The target was a bacterial plasmid stabilization protein.

Target sequence: MNSSENSTYKVQLLAQPRSYLKRVDRATQKRIATAIEAISANPVSGPNIKPLRGFTQKYRYRVGDIRIIYNVKIEERLIIIEVIGPRGDVYKK

Starting binder sequence: QNNPPIIFNFREVRRRFEKAFKKMLKRKGDKAVDKQLKEHLPLSKKERKELIEFLKKDPVGFTLFMILLFVAQGIDPTKAAKIFEKAAKAQ

Co-folded model of the target and the binder:
Amino acid sequence: MNSSENSTYKVQLLAQPRSYLKRVDRATQKRIATAIEAISANPVSGPNIKPLRGFTQKYRYRVGDIRIIYNVKIEERLIIIEVIGPRGDVYKK
Amino acid sequence: QNNPPIIFNFREVRRRFEKAFKKMLKRKGDKAVDKQLKEHLPLSKKERKELIEFLKKDPVGFTLFMILLFVAQGIDPTKAAKIFEKAAKAQ
Repeated sequence: MNSSENSTYKVQLLAQPRSYLKRVDRATQKRIATAIEAISANPVSGPNIKPLRGFTQKYRYRVGDIRIIYNVKIEERLIIIEVIGPRGDVYKK
Repeated sequence: QNNPPIIFNFREVRRRFEKAFKKMLKRKGDKAVDKQLKEHLPLSKKERKELIEFLKKDPVGFTLFMILLFVAQGIDPTKAAKIFEKAAKAQ
């Protein structure tokens, strides 16, 4: 890692995250937006980031009671936001 | 096949939105910002007023919020940035 990290990852939000964002209040939307930018800058490490067991390229970012589940496509420099929701909901099958 | 995915550089769009809205606010005032919010987003008058105060206090936070609103609407935030840049220059 070096100090020339001006290039962040590109971001795509899938359907569930887009729907979830419509359902939550503005304060929560702002917190999630801040998290997504942080993820795009440093997607694989940080105090709120944990890798998901059983997956090589999936991570969880914690925002209070909310979790953001995302996939990191390193070769494409792309982050796909797959799920956003309360802790108990995002890990269900 | 149907809708191409919306893939964008969050930092680039944030900087473009921030620059455009700060310029618009400085050159044309609250009413110009309000007009753009009203024309492009399904926001109430109360929400737009709160967002303009948000822009004044925390332009970065405002911009991040705006990006997510556009993504939620299915609108490419990069295209939205171009619209706001034009609004900040002309008129």

All structures and changes in binding described here were computed predictions, not laboratory measurements.

## Variant 1: tyrosine at position 7

With tyrosine in place of Ile7, the binder's predicted engagement with the target faded sharply. This loop isoleucine rested against the target's strand residues Lys10 and Gln12. Tyrosine kept both and reached target Leu78, while binder Arg11 lost touch with target Thr8. The larger ring may have shifted the loop unfavorably despite the added contact. The starting sequence remained the working design.

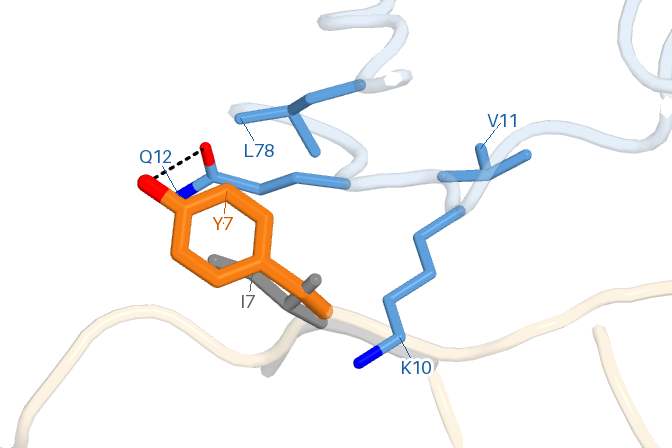
Tyrosine (orange) in place of binder Ile7 (gray), with target Lys10, Val11, Gln12 and Leu78 in blue. Dashes in these pictures mark polar contacts in a single prediction; the text counts only contacts that most of the models share.

## Variant 2: proline at position 10

Taken on its own, proline in place of Phe10 was predicted to be binding-neutral. In the binder's first helix, phenylalanine lay against target Val11, Ile36 and Glu37. Proline exchanged Ile36 for Ser40, and binder Pro5 and Phe8 gained contacts with target Gln12 and Leu13, respectively. These additions perhaps made up for the smaller nonpolar ring. The edit was not kept.

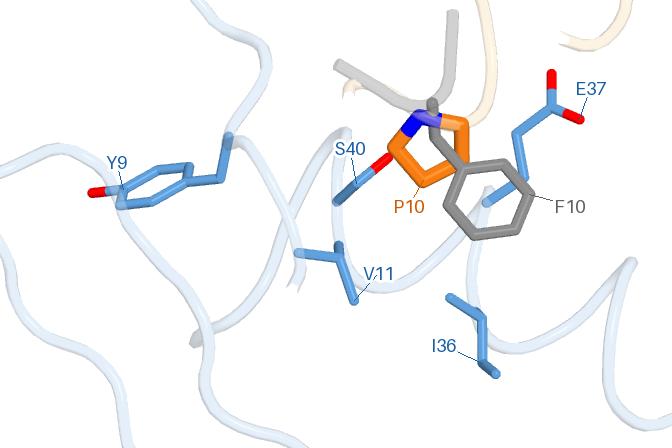
Proline in place of binder Phe10, with target Val11, Ile36, Glu37 and Ser40.

## Variant 3: arginine at position 8

With arginine in place of the binder's Phe8, predicted binding was reduced. The backbone of this loop residue had formed a hydrogen bond with that of target Val11. Arginine lost the bond and brought a positive charge near target Lys10. Binder Ile7 and Arg11 also lost their contacts, while binder Pro4 met target Gln12 and Arg18, suggesting that repulsion had displaced the loop. Phe8 stayed.

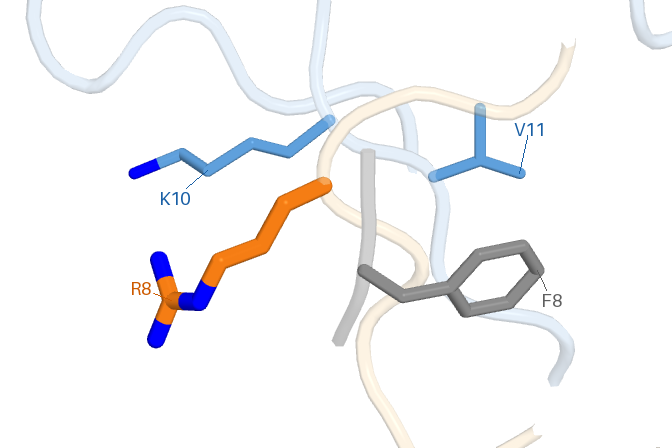
Arginine in place of binder Phe8, with target Lys10 and Val11.

## Variant 4: glutamine at position 11

Glutamine in place of the binder's Arg11 seemed to leave predicted affinity where it was. The new side chain in the first helix preserved arginine's contact with target Thr8 and also touched Glu37, while binder Pro5 met target Gln12. A fairly long, neutral polar residue apparently served as well as a charged one in this setting. The working design was unchanged.

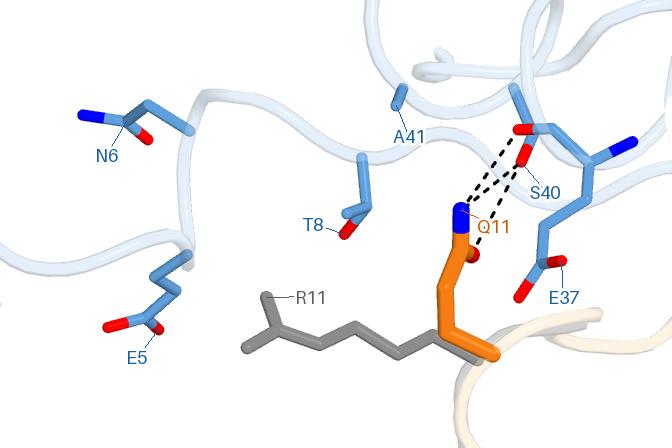
Glutamine in place of binder Arg11, with target residues including Thr8 and Glu37.

## Variant 5: leucine at position 7

Relative to the working design, leucine in place of Ile7 was predicted to make a far poorer binder. Leucine still touched target Lys10 but no longer Gln12, which binder Pro5 met instead, and binder Arg11 again parted from target Thr8. Leucine matches isoleucine in size but branches farther from the backbone, so the loop probably depended on shape as well as hydrophobicity. Ile7 was retained.

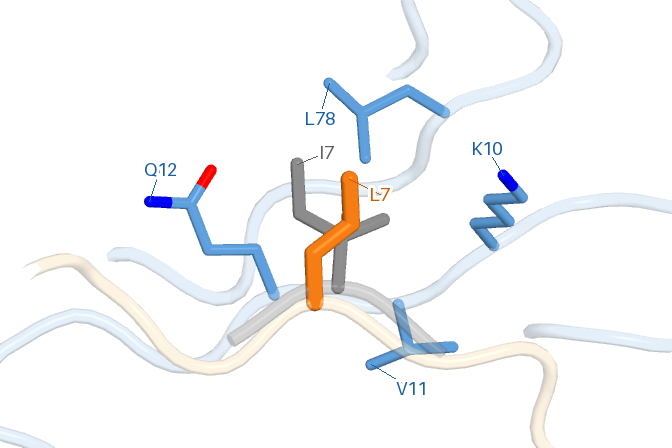
Leucine in place of binder Ile7, with target Lys10, Val11, Gln12 and Leu78.

## Variant 6: threonine at position 72

For threonine in place of Ala72, the computed verdict was stabilizing for binding. Alanine, in the binder's fourth helix, touched target Lys22 and made a backbone hydrogen bond with it. Threonine lost that bond but lay against both Lys22 and Arg18 of the target. Its extra bulk may have covered more of this helical surface. The edit entered the working design.

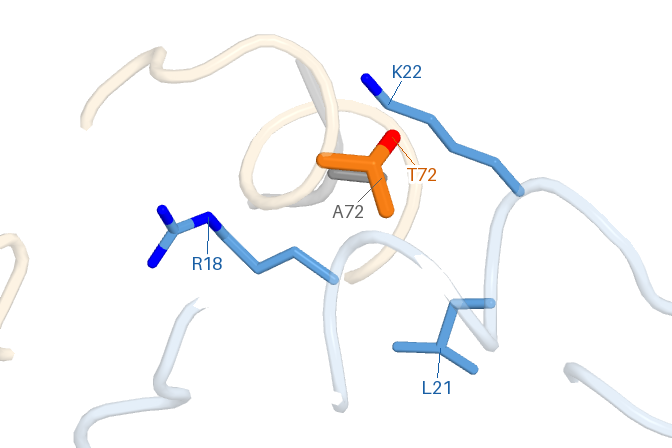
Threonine in place of binder Ala72, with target Arg18, Leu21 and Lys22.

## Variant 7: asparagine at position 11

The variant with asparagine in place of Arg11 was predicted to engage the target more weakly. In the updated working design, binder Arg11 touched target Thr8 and formed a salt bridge with Glu37. Asparagine offered only a hydrogen bond to Glu37. Since neutral glutamine had been tolerated earlier, shorter reach may have mattered alongside the lost charge. The edit was set aside.

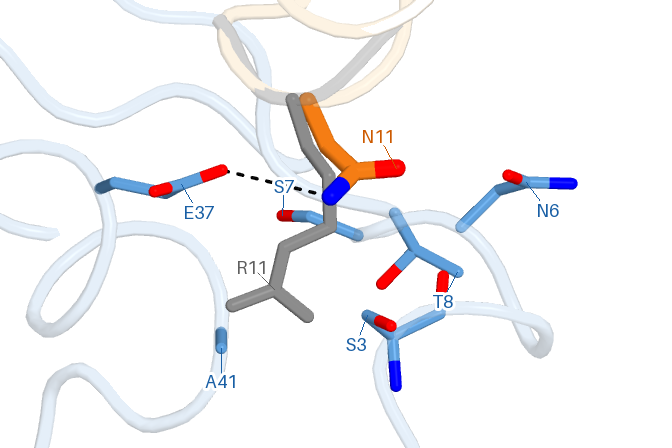
Asparagine in place of binder Arg11, with target residues including Thr8 and Glu37.

## Variant 8: alanine at position 7

By itself, alanine in place of the binder's Ile7 appeared to disfavor binding in the prediction. Isoleucine now touched target Lys10, Gln12 and Leu78, whereas alanine reached only Lys10. Binder Pro5 picked up target Gln12, and binder Arg11 lost target Thr8. That loss had also accompanied tyrosine and leucine, suggesting that isoleucine helped position the adjoining helix. Ile7 stayed.

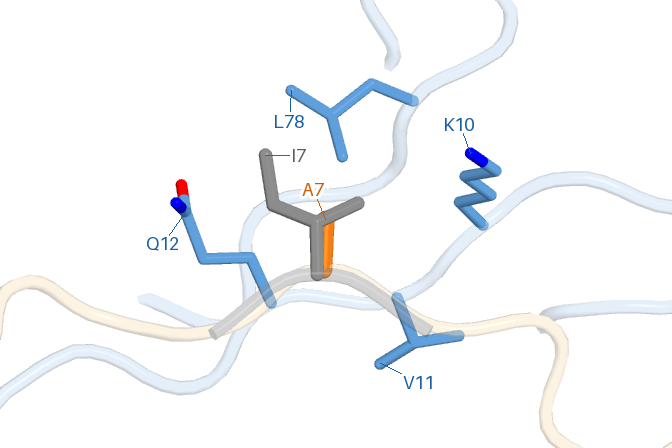
Alanine in place of binder Ile7, with target Lys10, Val11, Gln12 and Leu78.

## Variant 9: methionine at position 15

With methionine in place of Arg15, binding was expected to be maintained. Neither side chain at this site in the binder's first helix made a lasting contact with the target, which plausibly explained why removing the charge mattered little. The edit was not carried forward.

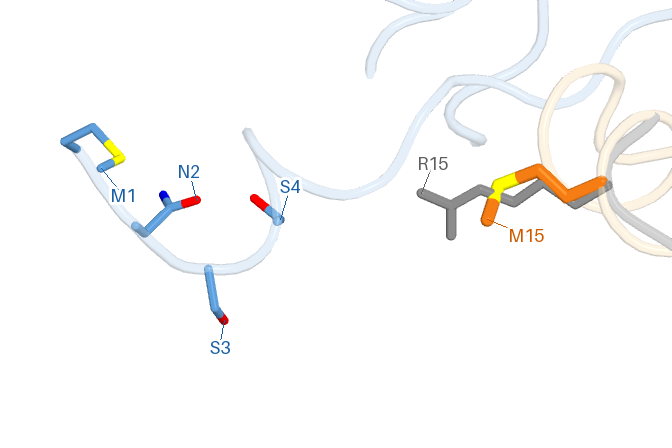
Methionine in place of binder Arg15, with target Met1, Asn2, Ser3 and Ser4.

## Variant 10: valine at position 64

Valine in place of the binder's Leu64 left modelled affinity lower. From the fourth helix, leucine rested against target Ala33, and valine touched both Ala33 and Lys30. The contacts alone did not explain the decline, though valine's shorter reach and weaker preference for helices could have contributed. The working design kept leucine.

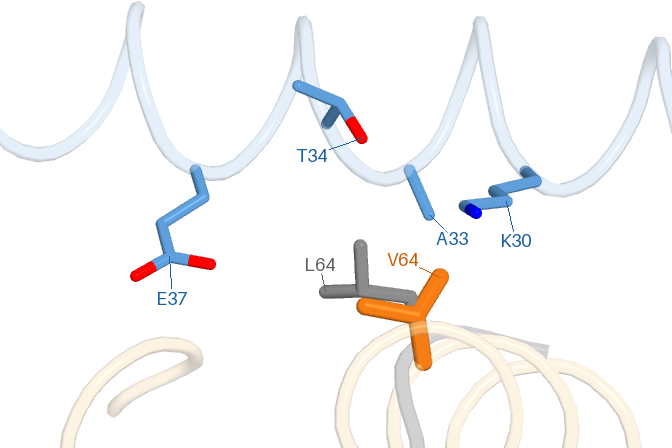
Valine in place of binder Leu64, with target Lys30, Ala33, Thr34 and Glu37.

## Variant 11: asparagine at position 10

Compared with the working design, asparagine in place of Phe10 gave a much poorer predicted binder. The binder's phenylalanine had covered Ala33, Ile36 and Glu37 on a target helix. The variant could not be placed reliably on the target, so its contacts were unknown. A small polar amide was probably a poor match for this largely nonpolar patch. Phe10 remained.

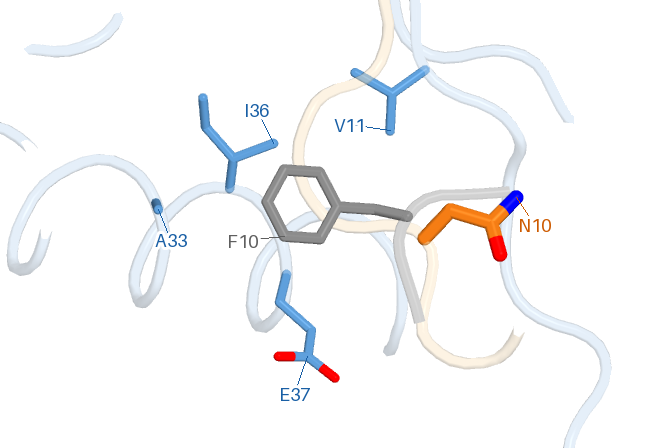
Asparagine in place of binder Phe10, laid onto the earlier design's pose, with target Val11, Ala33, Ile36 and Glu37.

## Variant 12: glutamate at position 15

Glutamate in place of the binder's Arg15 was computed to be neutral for binding. Like arginine and methionine, it found no consistent partner on the target. Tolerance of positive, nonpolar and negative side chains suggested that this position contributed little to the interface. The working design stayed as it was.

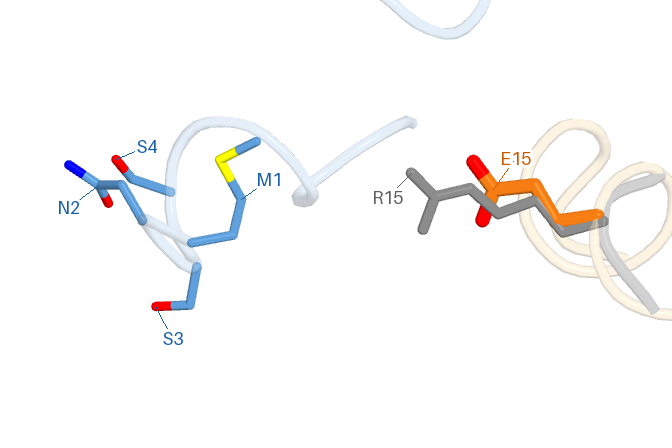
Glutamate in place of binder Arg15, with target Met1, Asn2, Ser3 and Ser4.

## Variant 13: alanine at position 5

With alanine in place of Pro5, predicted engagement with the target held steady. Proline, in the binder's opening loop, only grazed target Gln12, and alanine did the same. The rigid ring was apparently dispensable at this edge of the interface. The edit was not adopted.

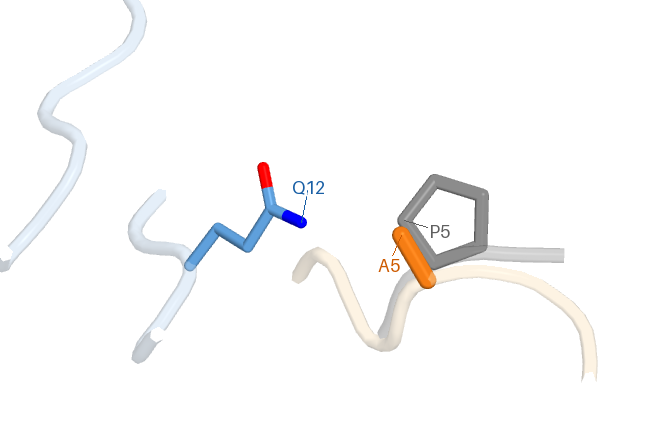
Alanine in place of binder Pro5, with target Gln12.

## Variant 14: arginine at position 64

Taken alone, arginine in place of the binder's Leu64 was predicted to favor binding. Leucine had touched only target Ala33. Arginine kept that contact, lay against and hydrogen-bonded to target Thr34, and formed a salt bridge with Glu37. Its long nonpolar stem and charged tip seemed suited to this stretch of mixed chemistry.

Elsewhere, binder Arg11 gave up target Thr8 and Glu37. Binder Phe54 met target Lys30, binder Leu68 met target Ile32, and binder Thr72 gained a backbone hydrogen bond with target Lys22, so some of the benefit may have been indirect. Arg64 joined Thr72 in the working design.

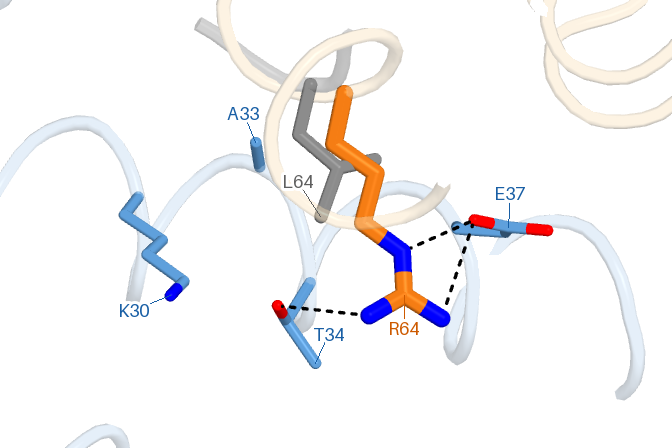
Arginine in place of binder Leu64, with target Lys30, Ala33, Thr34 and Glu37.

## Variant 15: alanine at position 72

With alanine back in place of the binder's Thr72, predicted binding was maintained. Alanine kept threonine's contact with target Leu21 but lost both the contact and the backbone hydrogen bond with Lys22, while binder Leu68 gained target Gln29. Threonine's earlier advantage thus seemed to depend on context, and was no longer evident with Arg64 present. Thr72 was retained.

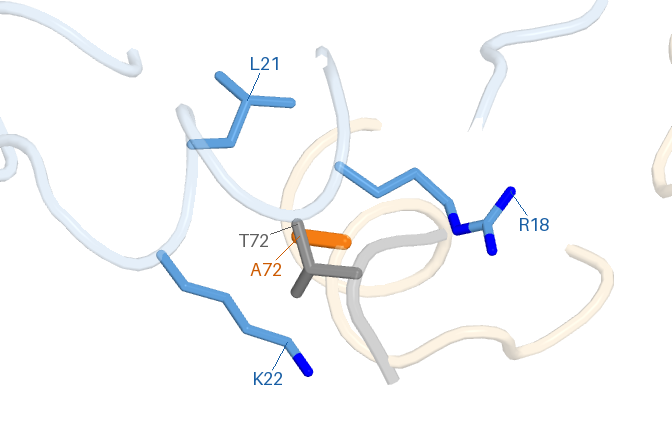
Alanine in place of binder Thr72, with target Arg18, Leu21 and Lys22.

## Variant 16: phenylalanine at position 6

Phenylalanine in place of the binder's Ile6 left expected affinity about where it was. The loop isoleucine merely brushed target Val11 and Gln12, and the ring extended this light touch to Leu13. Binder Pro5 gained contact and a backbone hydrogen bond with target Gln12, and binder Arg11 regained target Thr8, without evident benefit. The edit was not kept.

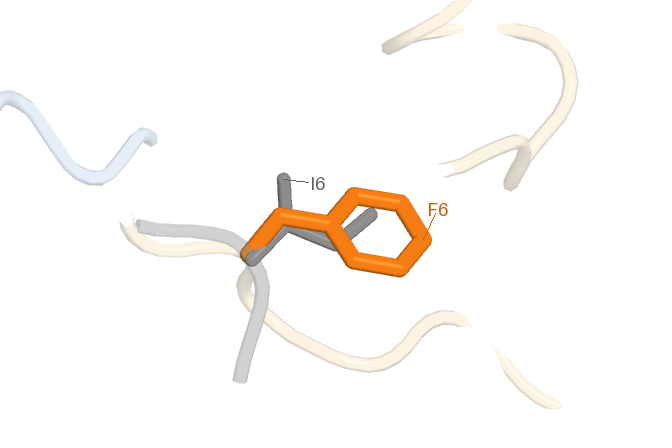
Phenylalanine in place of binder Ile6, with no target residue near enough to be drawn.

## Variant 17: aspartate at position 10

Relative to the working design, aspartate in place of Phe10 was modelled as a far poorer binder. Phenylalanine had rested against target Ile36 and Glu37, whereas aspartate held no stable contact. It lacked nonpolar surface and may also have been repelled by Glu37.

Other contacts shifted too. Binder Phe8 met target Ile36, and binder Pro42 and Glu47 made new contacts with target Arg26, but binder Leu68 lost target Ile32 and binder Thr72 lost its hydrogen bond with target Lys22. Phe10 stayed.

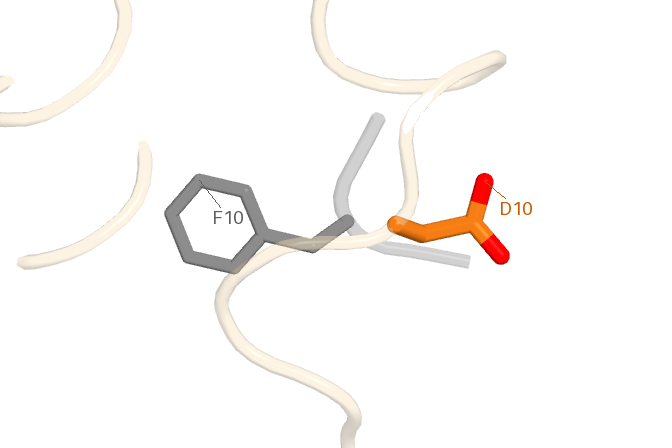
Aspartate in place of binder Phe10, with the old binder laid onto the new pose and no target residue near enough to be drawn.

## Variant 18: aspartate at position 50

For aspartate in place of Glu50, the predicted effect on binding was neutral. Glutamate, in the binder's third helix, formed a salt bridge with target Arg26, while the shorter aspartate had no regular partner. The bridge apparently added little, as is common for charge pairs exposed to water. The working design kept Glu50.

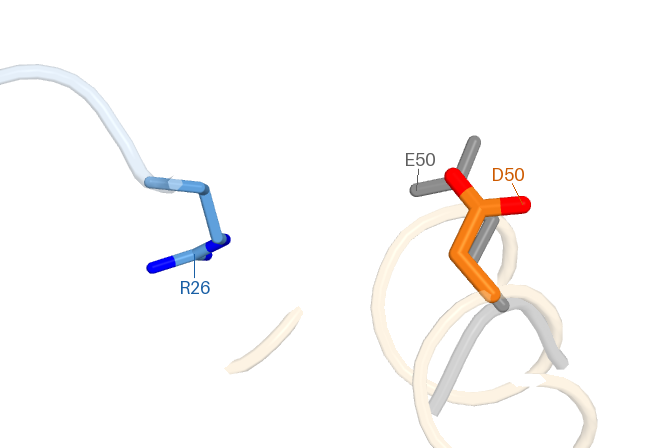
Aspartate in place of binder Glu50, with target Arg26.

## Variant 19: leucine at position 65

With leucine in place of Phe65, the binder's predicted engagement with the target intensified. In the fourth helix, phenylalanine lay against target Arg26 and Gln29. Leucine kept both and added Lys30. A smaller, more flexible nonpolar side chain may have fitted among the stems of these long polar residues better than a flat ring. The edit was carried forward.

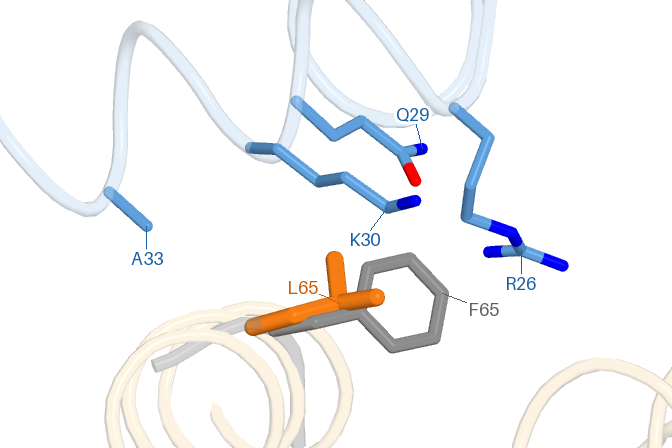
Leucine in place of binder Phe65, with target Arg26, Gln29, Lys30 and Ala33.

## The resulting design

The best design overall combined arginine in place of Leu64, leucine in place of Phe65 and threonine in place of Ala72. It was predicted to bind far better than the starting sequence, with a confidently modelled interface.

Final binder sequence: QNNPPIIFNFREVRRRFEKAFKKMLKRKGDKAVDKQLKEHLPLSKKERKELIEFLKKDPVGFTRLMILLFVTQGIDPTKAAKIFEKAAKAQ

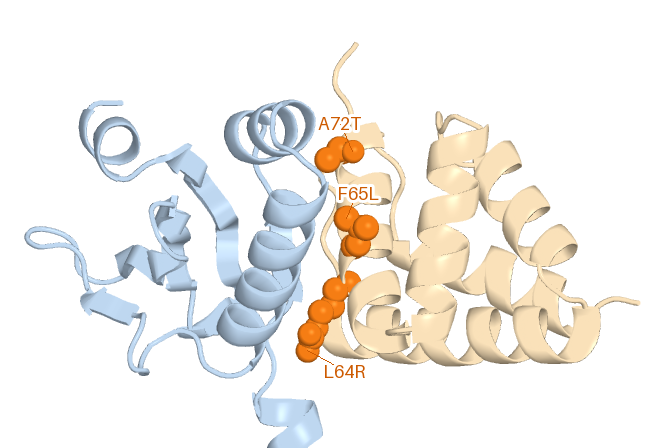
The whole final complex, with the target in pale blue, the binder in pale orange and the side chains that differ from the start as orange spheres.

The predictions favored a binder that met both the target's strand and its helices. At the strand, they preferred isoleucine at binder position 7, against target Lys10 and Gln12, and preservation of the backbone hydrogen bond between binder Phe8 and target Val11. Binder position 10 called for a nonpolar side chain, with phenylalanine covering target Ile36 and Glu37 and proline tolerated.

In the binder's fourth helix, the predictions favored arginine at position 64, reaching across target Ala33 and Thr34 to Glu37, and leucine at 65, among target Arg26, Gln29 and Lys30. Either threonine or alanine served at 72 once Arg64 was present. The binder's nonpolar Phe54, Leu68 and Val71 also lined the interface, and its Arg14 and Glu47 formed salt bridges with target Glu37 and Arg26, respectively, but these positions were not varied.

Binder positions 5, 6, 15 and 50 tolerated the edits tried. The predictions argued against tyrosine, leucine or alanine at 7, a positive charge at 8 beside target Lys10, small polar or acidic residues at 10, and shortening to asparagine at 11 or valine at 64.